Shaping a minibinder against a Nitrospinota AIG2-like protein

A site that mixes greasy side chains with charges and polar backbone poses a double problem: a binder must cover the hydrophobic groups while compensating the polar ones for the water they lose. Here that surface belongs to a gamma-glutamylcyclotransferase AIG2-like domain-containing protein from Nitrospinota, and the binder is a 93-residue miniprotein. Nothing was measured experimentally; all structures and binding effects are computed predictions.

The target sequence, which may be one domain of the protein, is: MSEKISVFTYNELMNEDYFKEMGFDCIEKVTVTLSAQRLVFNRLPPEGTGAEGQGLPNIEPTPNNAGMMEGVLYEMKDDFLPKLDEFHGYPSECNRKLMELNRHDFNTVRGIVYFAQPNRIGEKLKPNKALMQLYKKTRKEMTMLYFARLMNTRTCD

The starting binder is: GERIYEVTAIITFEDESMRDMVYEDFRNHYKPVIKAEIKGDSIHVTALVNAKQAKKMIALLEEAGKASKKGLEVVVRDADTGEIIDDLNAIRN

Co-folded model of the target and the binder:
Amino acid sequence: MSEKISVFTYNELMNEDYFKEMGFDCIEKVTVTLSAQRLVFNRLPPEGTGAEGQGLPNIEPTPNNAGMMEGVLYEMKDDFLPKLDEFHGYPSECNRKLMELNRHDFNTVRGIVYFAQPNRIGEKLKPNKALMQLYKKTRKEMTMLYFARLMNTRTCD
Amino acid sequence: GERIYEVTAIITFEDESMRDMVYEDFRNHYKPVIKAEIKGDSIHVTALVNAKQAKKMIALLEEAGKASKKGLEVVVRDADTGEIIDDLNAIRN
Repeated sequence: MSEKISVFTYNELMNEDYFKEMGFDCIEKVTVTLSAQRLVFNRLPPEGTGAEGQGLPNIEPTPNNAGMMEGVLYEMKDDFLPKLDEFHGYPSECNRKLMELNRHDFNTVRGIVYFAQPNRIGEKLKPNKALMQLYKKTRKEMTMLYFARLMNTRTCD
Repeated sequence: GERIYEVTAIITFEDESMRDMVYEDFRNHYKPVIKAEIKGDSIHVTALVNAKQAKKMIALLEEAGKASKKGLEVVVRDADTGEIIDDLNAIRN
């Protein structure tokens, strides 16, 4: 019997069509929040990839543990973990850990969260337009306020 | 039994479009919210929460207050006694 994992996504995988296109499948999907972290775009693309000035999504602790970010939590078979690791370049590009997440009913759940290794964080990076278009197509998974703020993100291209 | 708190808030906006977005989010997404009303430039929100959820609710209200740019008022009460909780660090299960 396969065991189950839950993974919190705040990158391209938030878009379920993209998630499936990349070969993933889920048992259940729900929008959640991650407290005391904020969405930033300071992850360096893997060496030899990406455009100049391009940053990939990452999480970052907030001052005084204030604030929150949104993402999609997928419940899925644990068989997918190696493929999730490959997608994120774990362990060289990203690390991962189990974190507490909040459903909109304010019940807590736990999920795996990927984040950039310290040596893969850059400065003054911005996402590209392709990523921002994918977030735009993902509007229904977000609250209106979070989506509006996210759409104000400046791009590197 | 766990302790239940009533969190009430008034969020006042300069921007009517921002008020409406925040109102819709509280109306549609956050189940502990039992009441959300637009009253002029403000939204009035009431939620019933346990101690852990109260911290989450306050954090959400603070995010909405940043969007308001004009003001956020929050009152937390013990839902059984009506006693106002002055020190938010005293919120316990």

In the starting model, the binder's first helix lies against target T143, M144 and A148. The following loop meets target H104, D105 and F106, and the second helix runs past target E100, N102, F106 and M68 toward L145 and R149. Each mutant is made from the working design, the best so far, and compared with it. Substitutions always refer to the binder.

1. V33I is predicted to strengthen binding. This loop position makes no stable contact with the target as either valine or isoleucine, and elsewhere binder L60 loses its packing against target F106. The extra methylene might help the loop settle, but the contacts do not explain the gain. V33I enters the working design.

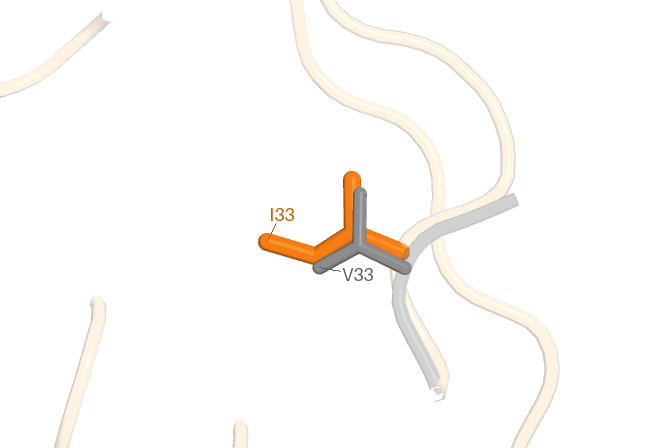
V33I, with the old side chain gray and the new one orange; target residues, blue in these close-ups, are too distant to be drawn here. Each close-up shows one of several predicted models, with close polar atoms joined by dashes; the text follows the consensus of the predictions, so the two can differ.

2. With Y5F, predicted binding is essentially unchanged. The substitution removes a hydroxyl from a ring on the binder's first strand, and neither ring engages the target consistently, which fits a neutral result. The working design keeps Y5.

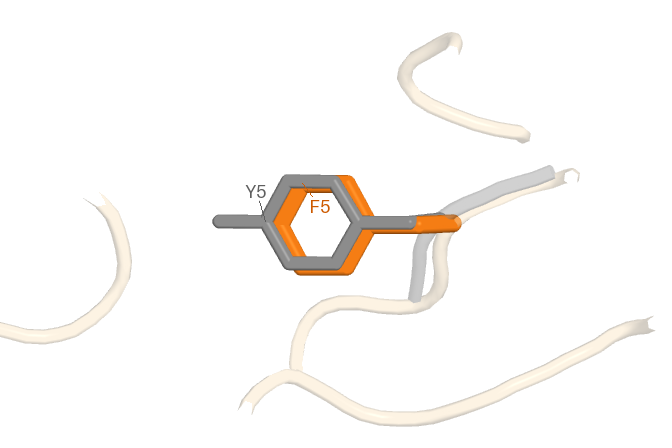
Y5F, with no target residue near enough to be drawn.

3. D25N/L60A ranks far worse, and the mutant cannot be placed reliably on the target. Binder D25, in the first helix, rests against target T143 and M144 and hydrogen-bonds to the backbone of M144 and L145. Those two residues begin a helix, where free backbone NH groups suit a carboxylate. Binder L60, in the second helix, only grazes target M68 and F106. Losing the charge is the likelier cause, but this pair cannot separate the effects. Neither substitution is kept.

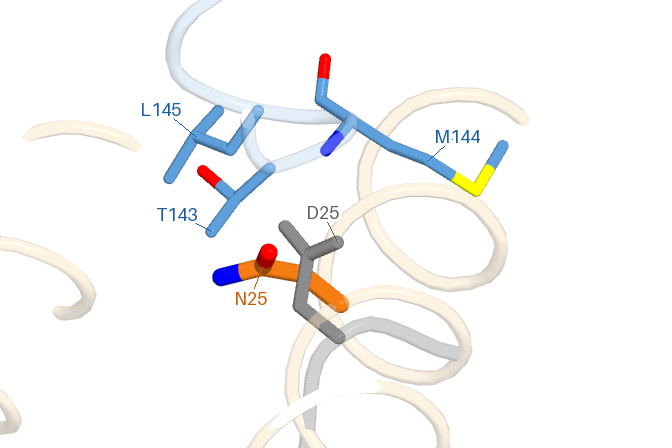
D25N, overlaid on the earlier design's pose, with target T143, M144 and L145.

4. The predicted effect of E63A is negative. Binder E63, in the second helix, forms a salt bridge and a backbone hydrogen bond with target R149, whereas alanine has no lasting target contact. A new hydrogen bond between binder H29 and target H104 apparently does not make up the difference, and E63 stays.

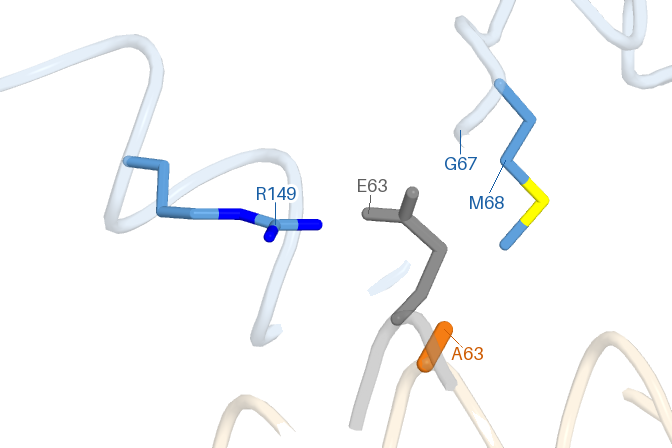
E63A beside target G67, M68 and R149.

5. M18I/D25N is predicted to weaken binding greatly. In the first helix, binder M18 only brushes target L145, so it has little direct contact to lose, while D25 holds the backbone of target M144 and L145. No dependable complex emerges for the mutant, and it is dropped. Suspicion falls again on D25N, though a β-branched isoleucine could also disturb the helix.

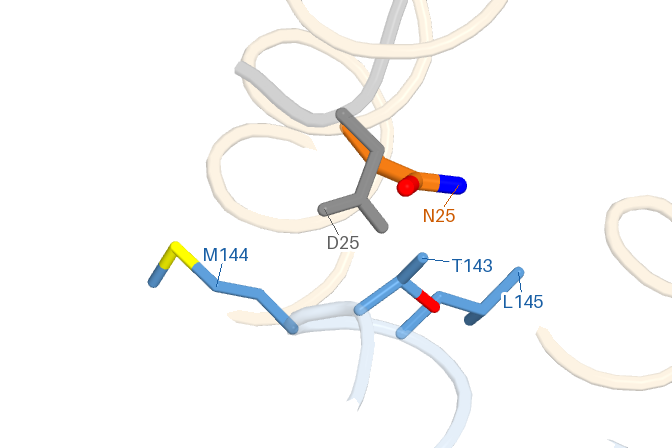
D25N with target T143, M144 and L145.

6. For M21Y/Y30L/Q53N, predicted binding is sharply reduced. In the working design, binder M21 in the first helix lies against target M144, loop residue Y30 against target H104 and F106, and Q53 in the second helix against that same F106. The mutant enlarges the first side chain, takes the ring from the second and shortens the third. Its placement is uncertain, so the loss cannot be traced to any one of them. All three are discarded.

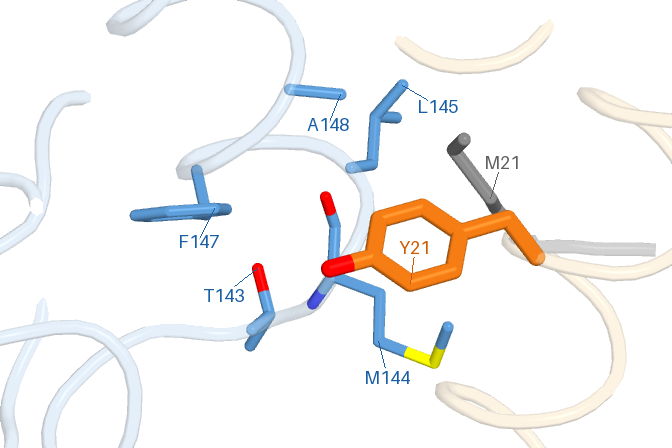
M21Y, overlaid on the earlier design's pose, with target T143, M144, L145, F147 and A148.

7. V22L/D25F/K56R has a strongly negative predicted effect and yields no trustworthy bound arrangement. Binder V22 normally touches target L145, near the backbone held by D25. Binder K56 hydrogen-bonds to target N102, T108 and the F106 backbone. Phenylalanine cannot reproduce the aspartate's hydrogen bonds, but the bulkier leucine and arginine may contribute to the loss too. The working design stands.

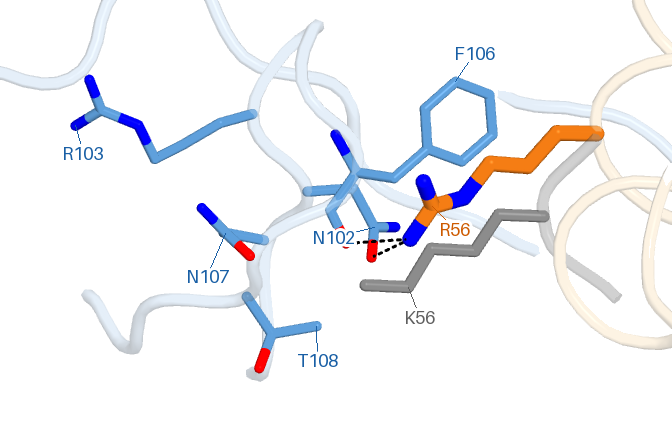
K56R among target N102, R103, F106, N107 and T108.

8. On its own, D25H ranks far worse, with no well-defined position on the target. A change at binder position 25 is therefore enough to undo the modelled complex. Histidine can form hydrogen bonds, but its larger, mostly neutral ring is probably a poor stand-in for a compact carboxylate at the backbone of target M144 and L145. D25 is retained.

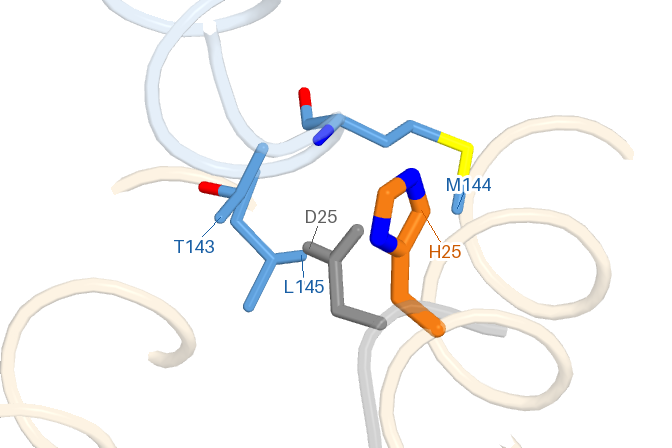
D25H next to target T143, M144 and L145.

9. D25M reduces predicted binding, though less severely than histidine does. Methionine settles against target T143 and L145 but gives up the aspartate's backbone hydrogen bonds. Binder E24 now bonds to the backbone of target M144, binder H29 gains a backbone hydrogen bond with target H104, and binder A67 loses its packing on target L145. A flexible side chain may let the neighbouring carboxylate take over part of the aspartate's job. The substitution is not adopted.

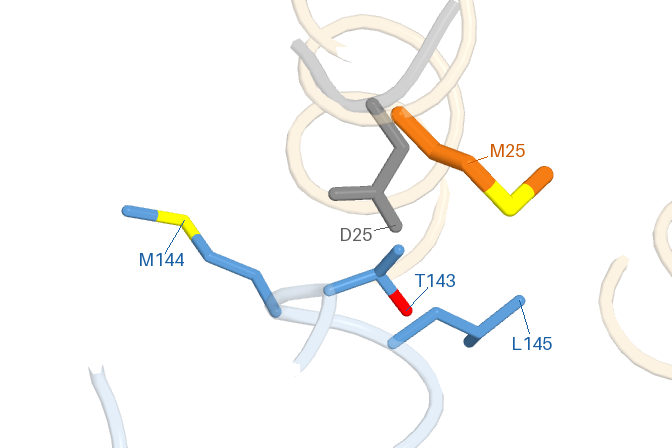
D25M with target T143, M144 and L145.

10. With N28K/A64L, predicted binding is improved. Position 28 in the first helix has no persistent target contact before or after, and the new leucine in the second helix just reaches target L145, which alanine does not. The larger changes lie elsewhere. Binder Q53 gains a hydrogen bond to the target D105 backbone, K56 a salt bridge to target E100, and L60 its earlier packing on target F106. Meanwhile K56 releases the target F106 backbone, and E63 loses its bonds to target R149. This suggests a modest reseating of the binder, attributable to neither substitution alone. Both are carried forward.

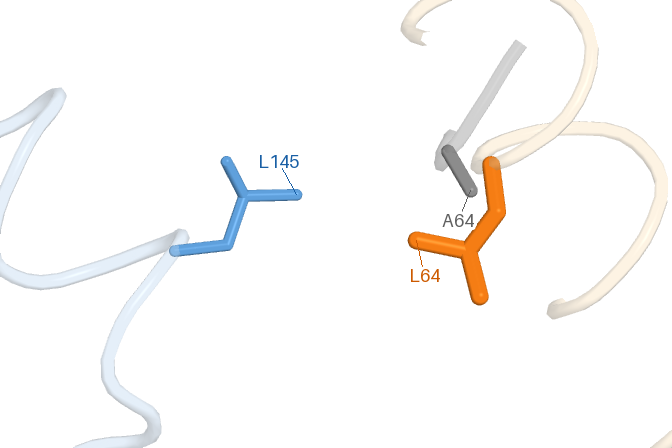
A64L near target L145.

11. M18R/K56R/A67L is predicted to weaken binding. Binder M18 packs against target L145 in the working design, and arginine only skims it, although the new L67 does pack there. Binder R56 contacts target F106 and T108 and bonds to the F106 backbone, but lacks lysine's salt bridge to target E100 and hydrogen bond to N102. Binder H29 gains a bond to the target M142 backbone, and I33 replaces P32 against target D105 and F106. The losses at positions 18 and 56 plausibly outweigh the gains, and the mutant is set aside.

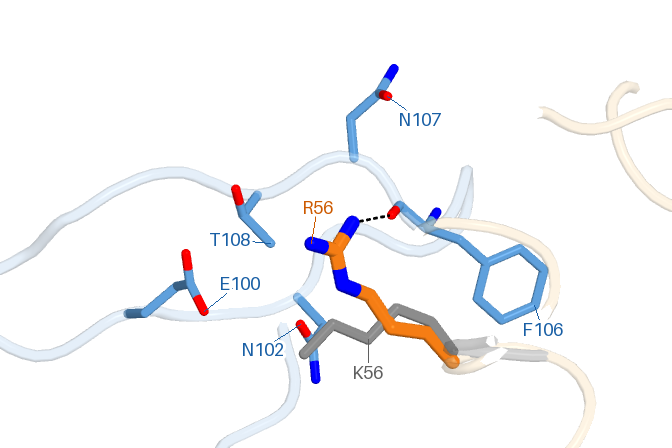
K56R with target E100, N102, F106, N107 and T108.

12. A59P leaves predicted binding about the same. Both alanine and proline lightly touch target M68. Binder I33 takes over from P32 on target D105 and F106, I34 joins it on F106, and binder E24 slips off target M144. Proline usually strains a helix, so any cost to the second helix may be offset by these shifts. The working design keeps A59.

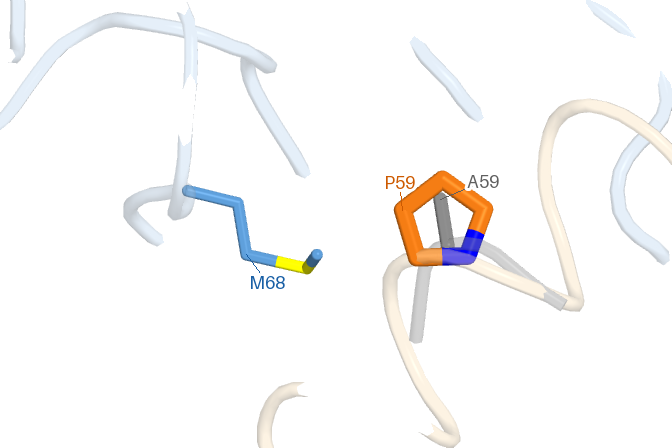
A59P beside target M68.

13. M57N greatly reduces predicted binding, leaving no convincing model of the complex. Binder M57, in the second helix, is one of the side chains gathered around target F106. Asparagine is shorter and polar, so it probably leaves a gap by the ring and puts an amide in greasy surroundings. It may also destabilize the helix. Methionine stays.

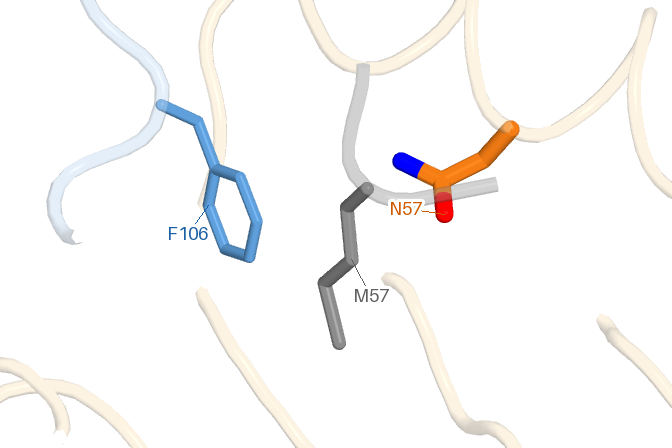
M57N, overlaid on the earlier design's pose, with target F106.

14. The predicted effect of Q53L/M57W is strongly negative, and how the mutant would dock is unresolved. Both original residues lie against target F106, and binder Q53 also hydrogen-bonds to the target D105 backbone. Leucine cannot make that bond, and tryptophan may be too large for the methionine's space. Either could be responsible, so added hydrophobicity around F106 seems insufficient in itself. Neither is kept.

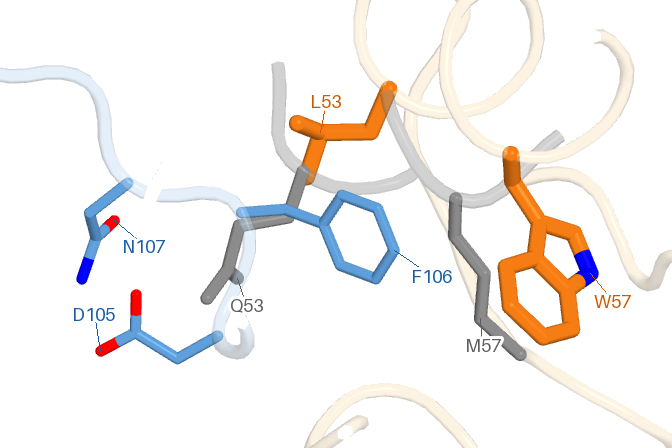
Q53L/M57W with target D105, F106 and N107.

15. Y30N/A67Q ranks far worse and gives no reliable binding geometry. Binder Y30 spreads its ring across target H104 and F106, whereas binder A67 has only a glancing contact with target R149. Loss of the aromatic surface is the more natural explanation and agrees with the mutant containing Y30L, but neither mutant isolates position 30. The working design is left as it is.

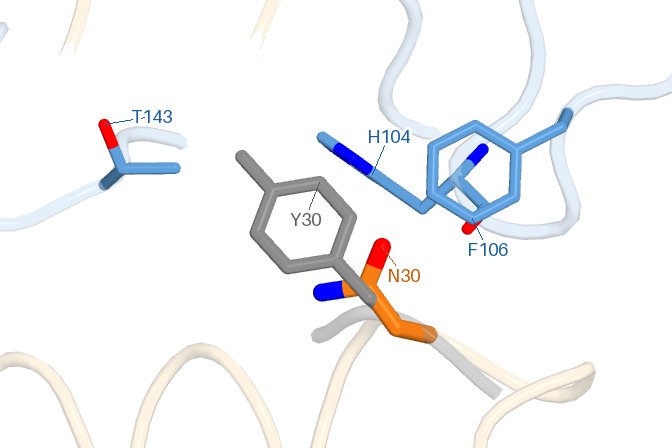
Y30N with target H104, F106 and T143.

16. P32K has a positive predicted effect. The loop proline lies against target D105 and F106, while lysine makes no sustained contact. Binder I33 takes up the packing on both residues, and binder H29 gains a hydrogen bond to the target M142 backbone. Removing proline's constraint may let the loop fit better. Similar shifts appear in mutants 11 and 12 without a net gain, however, so they may not be the whole explanation. P32K joins the working design.

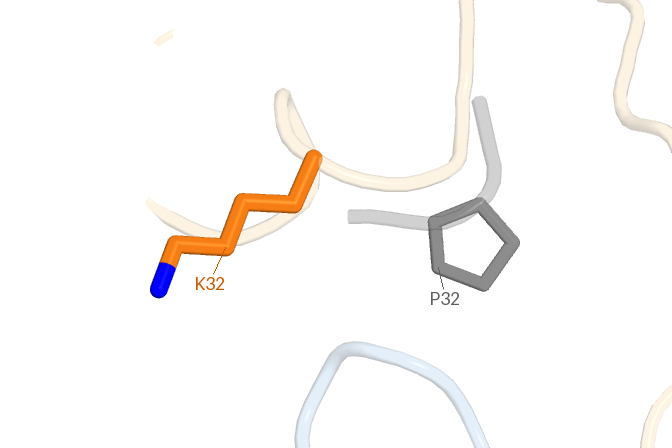
P32K, with the old binder overlaid on the new pose and no target residue close enough to be drawn.

17. M21I/F26I/L60F ranks better. In the first helix, I21 keeps methionine's contact with target M144 but not with L145, and position 26 has no regular target contact in either form. In the second helix, F60 sits against target M68 and F106 as leucine does, offering a broader, aromatic face that may suit both. Binder Q53 also gains packing on target N107, and binder A67 on target L145. The credit belongs to the set, and all three are kept.

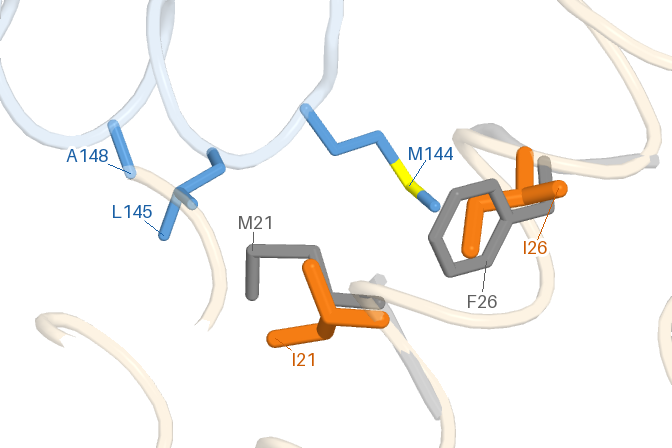
M21I/F26I with target M144, L145 and A148.

18. D25N alone is predicted to weaken binding severely, and the mutant finds no credible seat on the target. Asparagine is nearly the same size as aspartate, but it removes the charge and exchanges an acceptor oxygen for a donor NH2. This points to the carboxylate itself as what the backbone of target M144 and L145 favors. It also suggests that D25N could account for the losses in mutants 3 and 5. D25 remains.

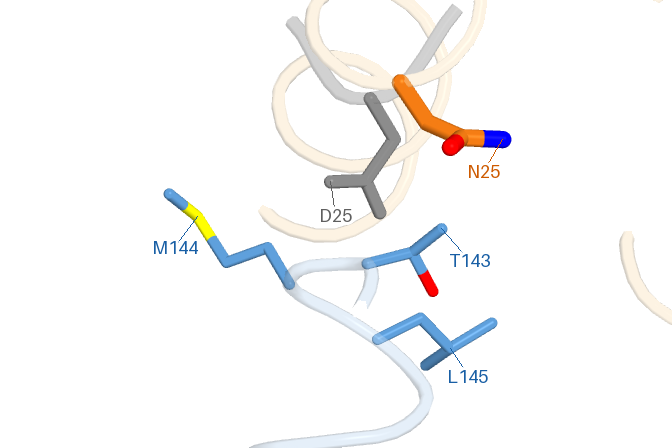
D25N beside target T143, M144 and L145.

The best design overall is mutant 17, which carries M21I/F26I/N28K/P32K/V33I/L60F/A64L. It ranks far better than the starting binder, and its interface is predicted with confidence.

Its sequence is: GERIYEVTAIITFEDESMRDIVYEDIRKHYKKIIKAEIKGDSIHVTALVNAKQAKKMIAFLEELGKASKKGLEVVVRDADTGEIIDDLNAIRN

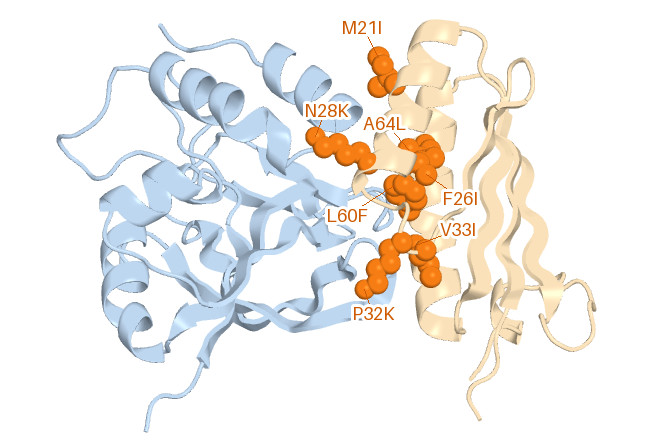
The whole final complex, with the target pale blue, the binder pale orange and the side chains that differ from the start as orange spheres.

The predictions favor, most clearly, an aspartate at binder position 25, accepting hydrogen bonds from the backbone of target M144 and L145. Asparagine, histidine and methionine each reduce predicted binding there. Around this anchor, nonpolar binder residues M18, I21 and A67 cover the side chains of target M144 and L145, while binder H29 bonds to the target M142 backbone.

They also favor a fitted, largely hydrophobic enclosure for target F106, built from binder Y30, I33, I34, M57 and F60, with Q53 supplying both packing and a hydrogen bond to the target D105 backbone. The evidence is direct for methionine over asparagine at 57 and lysine over proline at 32. Support for aromatic rings at 30 and 60 and for glutamine at 53 comes only from combined substitutions.

At the polar rim, the favored design pairs binder K52 and K56 with target E100 and keeps a glutamate at 63, which ends up bonded to the target G67 backbone. The changes to avoid, by these predictions, are removing the carboxylate at 25, trimming 63 to alanine, and putting a short polar residue, or probably an oversized one, at 57 against target F106.